# Reading a minibinder's interface with a GIY-YIG domain protein

The binder covers a patch on a GIY-YIG domain-containing protein made up of a short exposed strand, neighbouring helical turns and loops bearing aromatic and charged side chains. The binder itself is a 93-residue miniprotein, mostly helical, with a short strand after its first helix.

Target sequence: MPINKQSLKQDGFTGFRPIAELEINRIPQKPGIFAVLRPEGGPQGGEQGGGHGAAPRSAKPQFLAKSTAGIFKKKDPTLKPDALGTEWVDGADVLYVGKAGPGSKGNRGLRRQIQEFVDFGRGKPPGHWDGRLIWQLADARTLNIAWKELPVEQLAPAEAGYHAAFAEEYGRLPFANLVQARVKGS

Starting binder: MTRDDRIVDRLIDRLARFVRRIGFSFNVRIVRLFAGLFDTLEDRVAFLMSFFLTSIDFTPDELEQLKEIFLDEAEKAGSEKIRKDVEETFASL

Predicted structure:
């Protein structure tokens, strides 16, 4: 099963908002799955207007020399662009799929998880290490976030399922997914 | 390859085996690259603790097992600084 904007919409994901325009208060305070995607027909490498017709959705992005993510343990988490280039997944619009649990007091969910993810990319605490490669993309703020509410017991199987489907199509995890969950008994 | 590099590599391999047993895996190559961004063994261990604690929702029993892996490697390295950092990190959870 392909993993892209259309299939995620069919699978119940909503939002698809640019990170730069994200309205946190519209995101549910419920457990769920969220994804980071390249926009369809978005800007080509900093050029405006899309004058060539075909969007360069498969075009490799520009990697920043320094991550915009916050300092972690007083160190800059920046990787060399060549290292990031080897992790890039050609042809994939989905760059990250993660889950948002309720937290120990039931007060986290999608809103708080996505807030921490975006704040980390702005250099703010407390940090969101998973998905951090996003913040070394020059066009990170134009990327879309989409989400789907799920019951807490479905989070791990759903995350593993999306990772597995992506790996079936592309032979590896999404660009910014450094951890792969496996479903027991499969 | 330095002594510190060998300690970090061994720790990463142990962590990979542990998280696989509980149903996860991670990109060893990229995690090793991130650990290599730090100058000291202490900072590399602190990075690894933070990476796993923010990436995986461990059960209490799994957290105890994770802590013991870090404590074992701190003892093998002869590092009181790392031992204290491990204790403080897990106490703050």
């Amino acid at each position: 099963m392909p993993i892209n904007k259309q299939s995620l919409k069919q699978d119940g994901f909503t939002g698809f908002r640019p990170i730069a325009e994200l309205e946190i208060n519209r995101i549910p305070q419920k457990p769920g799955i969220f994804a980071v995607l390249r926009p369809e027909g978005g800007p080509q490498g900093g050029e405006q207007g899309g004058g060539h017709g075909a969007a360069p959705r498969s075009a490799k992005p520009q990697f920043l020399a320094k991550s915009t993510a916050g300092i972690f343990k007083k160190k800059d988490p920046t990787l060399k662009p060549d290292a990031l280039g080897t992790e890039w997944v050609d042809g994939a619009d989905v760059l990250y799929v993660g889950k948002a649990g309720p937290g120990s007091k039931g007060n986290r969910g999608l809103r708080r998880q996505i807030q921490e993810f975006v704040d980390f990319g702005r250099g703010k605490p407390p940090g969101h290490w998973d998905g951090r490669l996003i913040w070394q993309l020059a066009d990170a703020r134009t990327l879309n976030i989409a989400w789907k509410e799920l019951p807490v017991e479905q989070l791990a199987p759903a995350e593993a399922g999306y990772h597995a489907a992506f790996a079936e199509e592309y032979g590896r995890l999404p660009f910014a997914n450094l951890v792969q969950a496996r479903v027991k008994g499969s | 390859m330095t002594r510190d590099d060998r300690i970090v590599d061994r720790l990463i391999d142990r962590l990979a085996r542990f998280v696989r047993r509980i149903g996860f895996s991670f990109n060893v190559r990229i995690v090793r690259l991130f650990a290599g961004l730090f100058d000291t063994l202490e900072d590399r261990v602190a990075f690894l603790m933070s990476f796993f604690l923010t990436s995986i929702d461990f059960t209490p029993d799994e957290l105890e097992q994770l802590k013991e892996i870090f404590l074992d490697e701190a003892e093998k390295a002869g590092s009181e600084k790392i031992r204290k950092d491990v204790e403080e990190t897990f106490a703050s959870l």

Every structure here, and every gain, loss or tie, is a computational estimate rather than a measurement. All swaps are in the binder, and each mutant is built on and compared with the reference, the best design up to that point.

## The strand edge and the third helix

Would swapping serine 25 to glutamine be a predicted gain or loss for binding?

Result: A loss. In the starting design, Ser25 lies in the binder's strand and hydrogen-bonds, backbone to backbone, with the target's Gln180. The mutant cannot be placed reliably on the target. Glutamine offers the same backbone groups, so its long, flexible side chain may be a poor fit here.

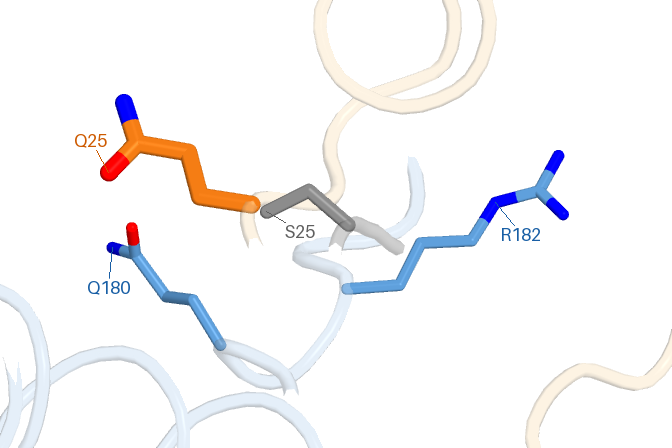
Serine 25 to glutamine near the target's Gln180 and Arg182, with the old side chain gray, the new one orange and target residues blue. These views use one predicted model apiece and draw its polar contacts as dashes; only those that persist from model to model count as bonds in the text.

True or false: aspartate 43 to alanine would boost predicted affinity.

Result: False; it drops sharply. Asp43, in the third helix, only grazes the target's Lys75, yet the mutant has no dependable binding position. Removing a negative charge near that lysine may matter, though so light a contact hardly explains the drop.

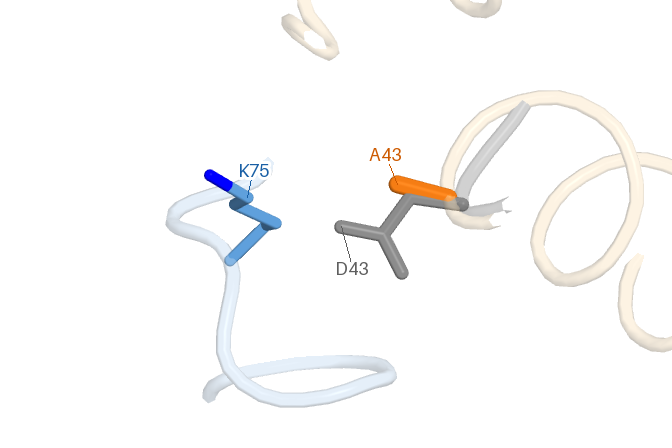
Aspartate 43 to alanine, overlaid on the reference pose beside the target's Lys75.

How is modelled binding affected by aspartate 39 to glutamate together with serine 55 to methionine?

Result: Very positively, and this mutant becomes the reference. In the third helix, Ser55 only brushes the target's Asp130 and Val179, whereas methionine rests against both. In the loop before that helix, Asp39 forms a salt bridge with the target's Lys75, which glutamate scarcely reaches. Elsewhere, the binder's Arg29 and Phe38 gain packing, while Phe24 and Leu37 lose some. Methionine filling spare room is a plausible explanation, but neither swap is tested alone.

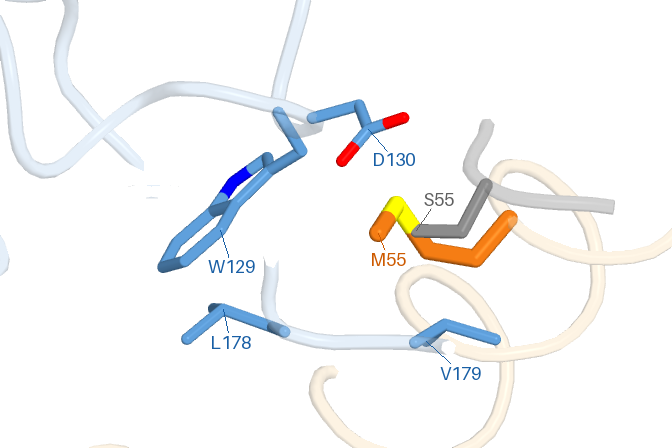
Serine 55 to methionine among the target's Trp129, Asp130, Leu178 and Val179.

## Along the second and third helices

Would isoleucine 30 to glutamine be a gain or a loss in modelled binding?

Result: A large loss. Ile30, in the second helix, nestles against the target's Leu79, Glu87 and Leu178. Glutamine adds a hydrogen bond to Glu87 but gives up Leu79. Even with new polar contacts from the binder's Arg20 and Glu39, the trade is poor, suggesting that a spot between leucines needs a nonpolar occupant.

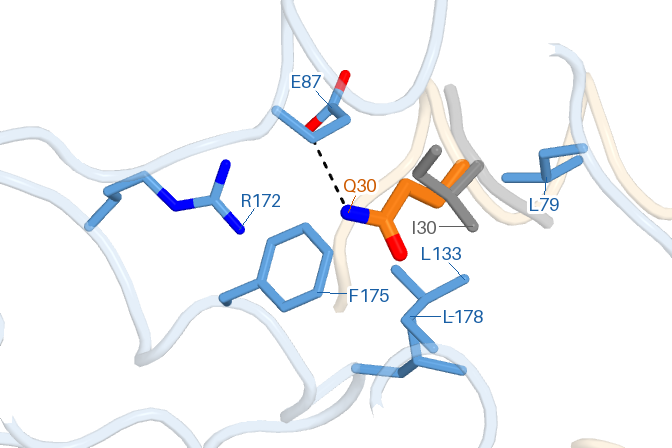
Isoleucine 30 to glutamine near the target's Leu79, Glu87 and Leu178.

True or false: phenylalanine 34 to valine would raise the expected affinity.

Result: False; it falls steeply. One turn along the same helix, the ring of Phe34 touches the target's Pro77, Leu79, Trp129, Arg132 and Leu133. Valine keeps only Leu79 and Trp129. It is hydrophobic too, but apparently too small for this pocket.

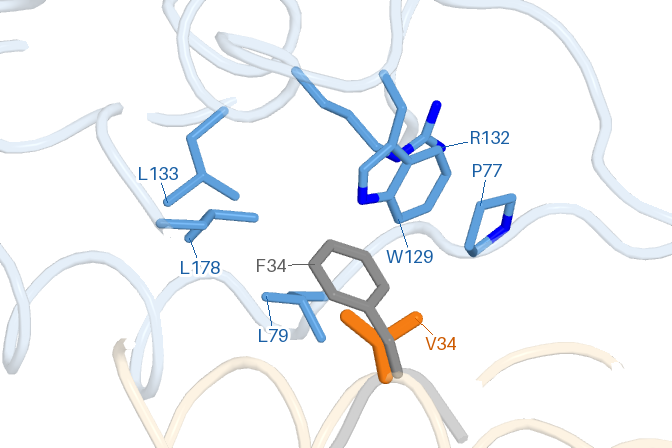
Phenylalanine 34 to valine among the target's Pro77, Leu79, Trp129, Arg132 and Leu133.

How is predicted binding affected by threonine 54 to lysine?

Result: Very negatively. Thr54, in the third helix, sits at the fringe of the target's Trp129. With lysine, no trustworthy complex emerges. A long, charged side chain may crowd the hydrophobic packing around that tryptophan.

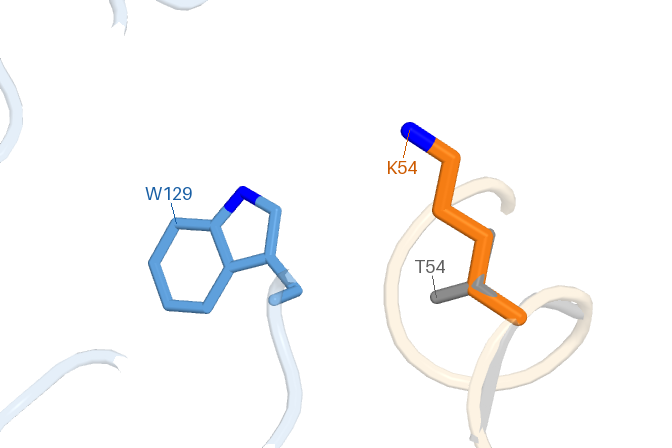
Threonine 54 to lysine, overlaid on the reference pose beside the target's Trp129.

Would arginine 44 to glutamine be a computed gain or loss for binding?

Result: A gain, and the swap joins the reference. Neither side chain at this third-helix position has a lasting contact with the target. However, the binder's Glu39 now lies against the target's Lys75 in a salt bridge, and its Ser50 hydrogen-bonds to the target's Trp129. The effect looks indirect, perhaps from removing positive charge on a side of the binder that approaches lysines.

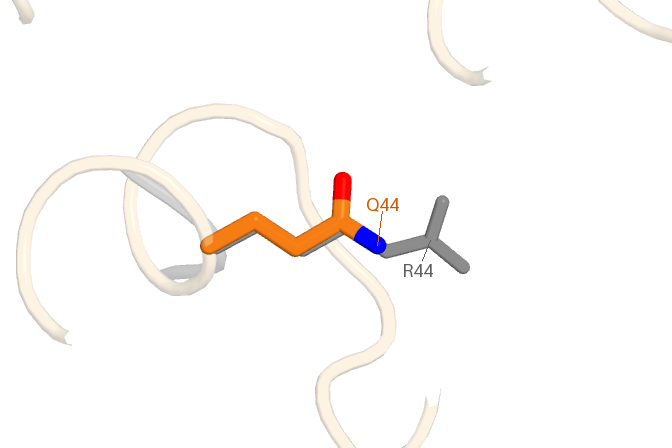
Arginine 44 to glutamine, with no target residue near enough to be drawn.

True or false: arginine 29 to valine would strengthen predicted binding.

Result: False; it weakens greatly. Arg29, early in the second helix, leans on the target's Thr86 and forms a salt bridge with its Glu87. Valine still touches Glu87 but cannot pair with its charge, and it misses Thr86. Packing on the target's Phe72 and Lys75 also thins, as though the arginine helps seat the whole binder.

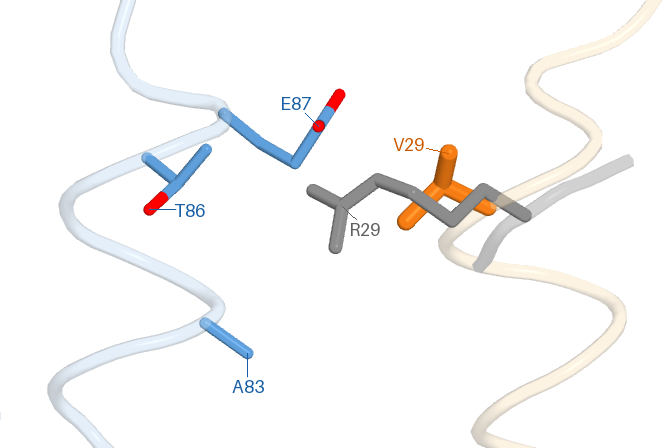
Arginine 29 to valine beside the target's Ala83, Thr86 and Glu87.

## The strand and the surrounding rim

How is modelled binding affected by glycine 23 to alanine plus asparagine 27 to arginine?

Result: Very negatively. These loop residues flank the binder's strand. Gly23 bonds through its backbone to that of the target's Arg182. Asn27 does likewise with the target's Leu178, also resting against it and hydrogen-bonding to Glu87. The mutant's position on the target is uncertain, and this pair alone cannot show which swap is responsible.

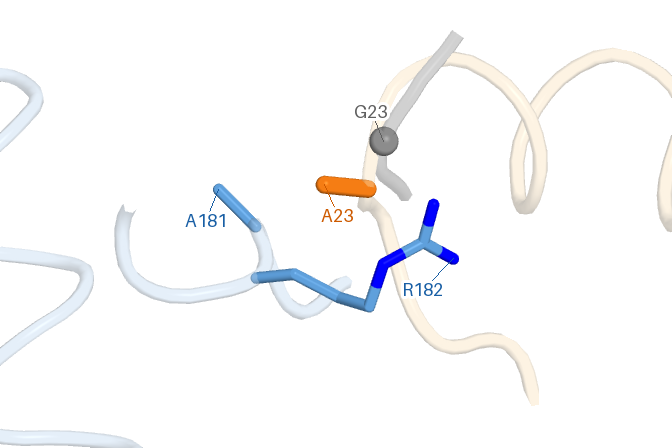
Glycine 23 to alanine, overlaid on the reference pose near the target's Ala181 and Arg182.

Would alanine 46 to arginine be a gain or a loss for predicted affinity?

Result: A heavy loss. Ala46, in the third helix, lightly touches the target's Phe72 and Lys73. The arginine mutant yields no convincing complex. Added bulk, or positive charge beside a lysine, could be the cause.

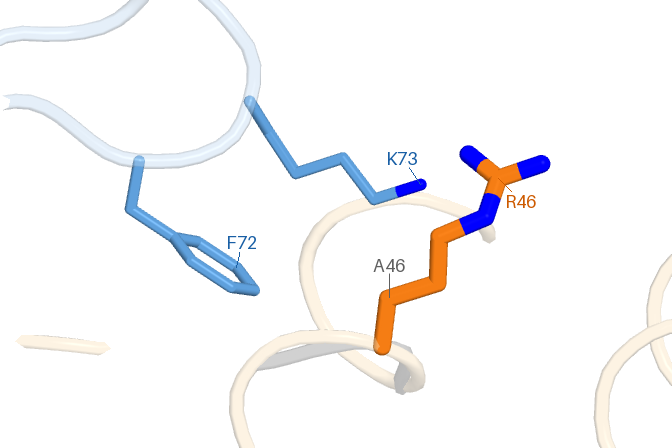
Alanine 46 to arginine, overlaid on the reference pose near the target's Phe72 and Lys73.

True or false: phenylalanine 26 to tyrosine would boost computed affinity.

Result: False; it stays about level, so the reference stands. At this strand position, either ring lies against the target's Val179. The added hydroxyl seems to be tolerated without contributing anything.

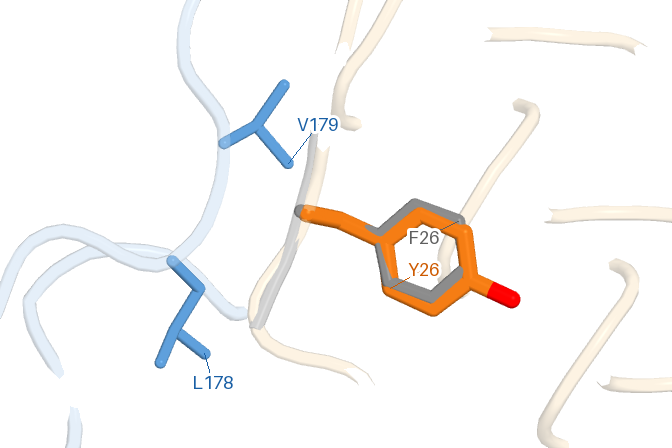
Phenylalanine 26 to tyrosine beside the target's Leu178 and Val179.

How is expected binding affected by glycine 23 to alanine on its own?

Result: Very negatively. In place of a complex with Gly23 bonded to the backbone of the target's Arg182, the model gives no reliable arrangement. This swap is therefore damaging without any change at position 27. Glycine may permit a backbone turn, or a close approach, that even a methyl group hinders.

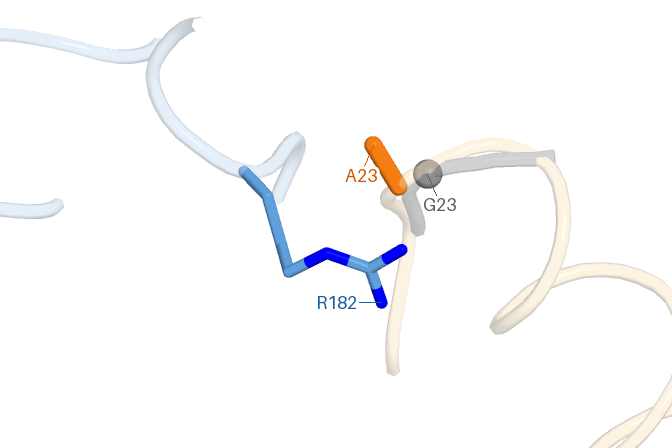
Glycine 23 to alanine alone, overlaid on the reference pose beside the target's Arg182.

Would asparagine 27 to tryptophan be a predicted gain or loss?

Result: A large loss. Compact, polar Asn27 links the target's Glu87 and Leu178, while the tryptophan mutant has no well-defined place on the target. A bulky ring probably neither fits this junction nor reproduces the hydrogen bond to Glu87.

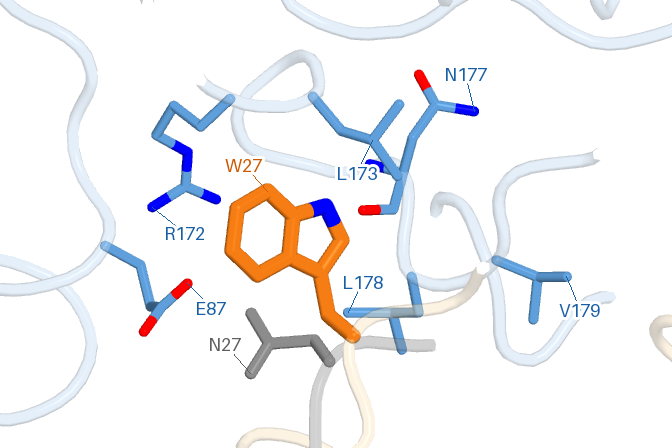
Asparagine 27 to tryptophan, overlaid on the reference pose near the target's Glu87, Arg172 and Leu178.

True or false: glycine 23 to threonine plus serine 25 to isoleucine would improve modelled affinity.

Result: False; it drops sharply. The reference uses these positions to pair with the backbone of the target's Arg182 and Gln180, and the mutant cannot be placed with any assurance. Given the alanine result, losing glycine may be explanation enough, so isoleucine cannot be judged separately.

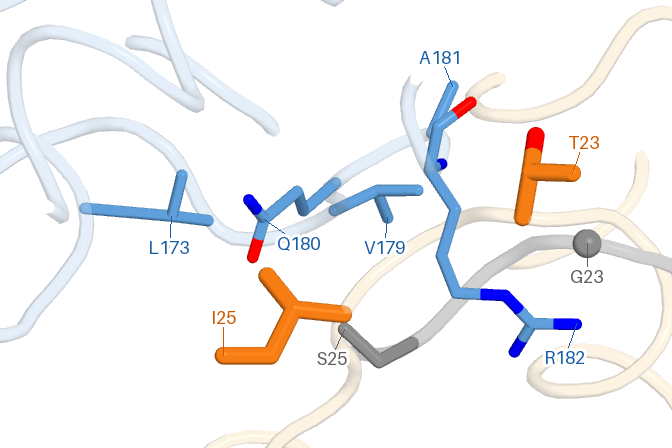
Glycine 23 to threonine and serine 25 to isoleucine, overlaid on the reference pose along the target's Val179 to Arg182.

How is computed binding affected by arginine 29 to methionine?

Result: Very negatively. Methionine has much of the length that lets Arg29 reach the target's Thr86, but no charge to offer Glu87, and no dependable complex results. Together with the valine mutant, this suggests that the charged, hydrogen-bonding tip is what matters.

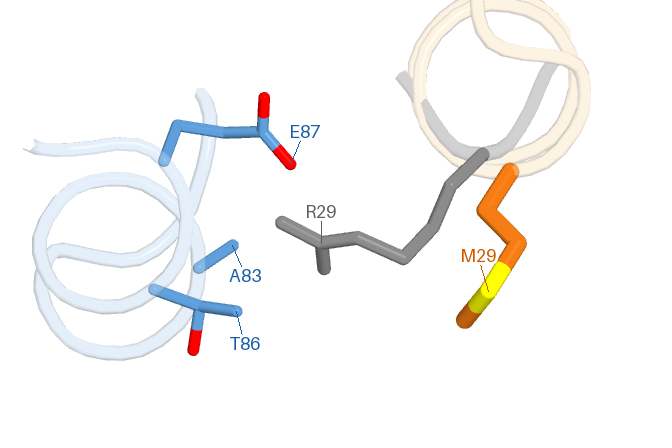
Arginine 29 to methionine, overlaid on the reference pose near the target's Ala83, Thr86 and Glu87.

Would serine 25 to threonine be a gain or a loss in expected binding?

Result: A gain, and the swap is carried into the reference. Thr25 keeps serine's backbone bond with the target's Gln180, so the contacts do not explain the improvement. Threonine, short and branched near the backbone, generally favors strands and may steady this one better than serine or glutamine.

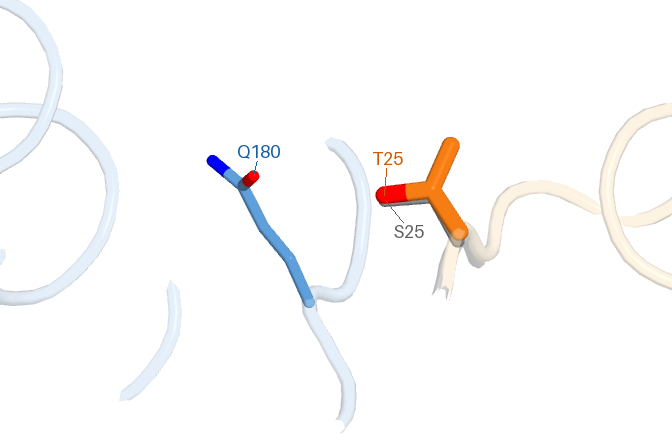
Serine 25 to threonine beside the target's Gln180.

## Around the target's aromatic residues

True or false: phenylalanine 38 to methionine would raise predicted affinity.

Result: False; it barely moves, and the reference keeps phenylalanine. In the loop after the second helix, both side chains lie against the target's Phe72 and Lys75, so a ring seems optional. The binder's Arg29 loses a hydrogen bond to the backbone of the target's Ala83, at little apparent cost.

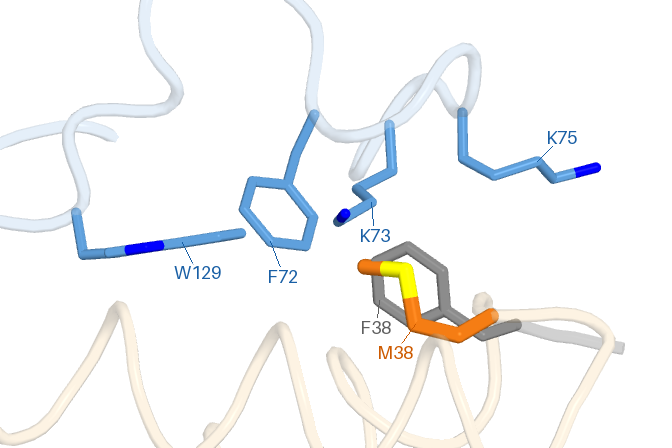
Phenylalanine 38 to methionine near the target's Phe72, Lys73, Lys75 and Trp129.

How is modelled binding affected by phenylalanine 51 to leucine?

Result: Very negatively. From the third helix, Phe51 spans the target's Trp129, Leu178 and Val179, while leucine reaches only Trp129. The binder's Asn27 and Arg29 also lose contacts, and extra packing by its Phe24, Phe34 and Leu37 does not compensate. The ring probably serves to bridge the target's tryptophan and strand.

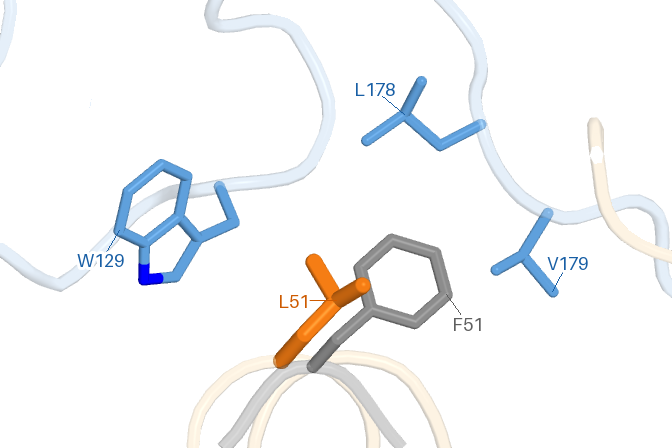
Phenylalanine 51 to leucine among the target's Trp129, Leu178 and Val179.

## The whole interface

The best design carries serine 25 to threonine, aspartate 39 to glutamate, arginine 44 to glutamine and serine 55 to methionine. It is predicted to bind far better than the start, with a confidently modelled interface.

Final binder: MTRDDRIVDRLIDRLARFVRRIGFTFNVRIVRLFAGLFETLEDQVAFLMSFFLTMIDFTPDELEQLKEIFLDEAEKAGSEKIRKDVEETFASL

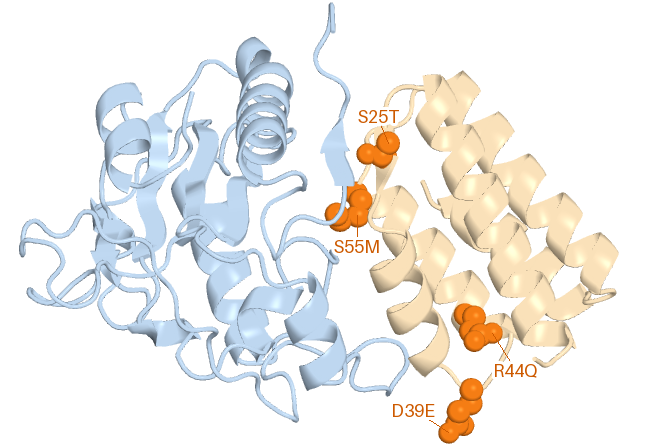
The final complex, with the target pale blue, the binder pale orange and side chains that differ from the start as orange spheres.

The predictions favor a binder that pairs its backbone with the target's Leu178, Gln180 and Arg182, using glycine at 23, threonine at 25 and asparagine at 27. They favor a well-filled hydrophobic center: the binder's Ile30 against the target's Leu79 and Leu178, and its Phe34 and Phe51 against the target's Trp129. Met55 extends that packing, although its benefit is seen only alongside Glu39. Position 26 also accepts tyrosine, and position 38 methionine.

At the rim, the predictions favor the binder's Arg29 opposite the target's Glu87, acidic residues at 39 and 43 near the target's Lys75, and glutamine over arginine at 44. They argue against replacing glycine 23, putting long or bulky side chains at 25 or 27, making position 30 polar, shrinking the rings at 34 or 51, and adding large, positively charged residues at 46 or 54.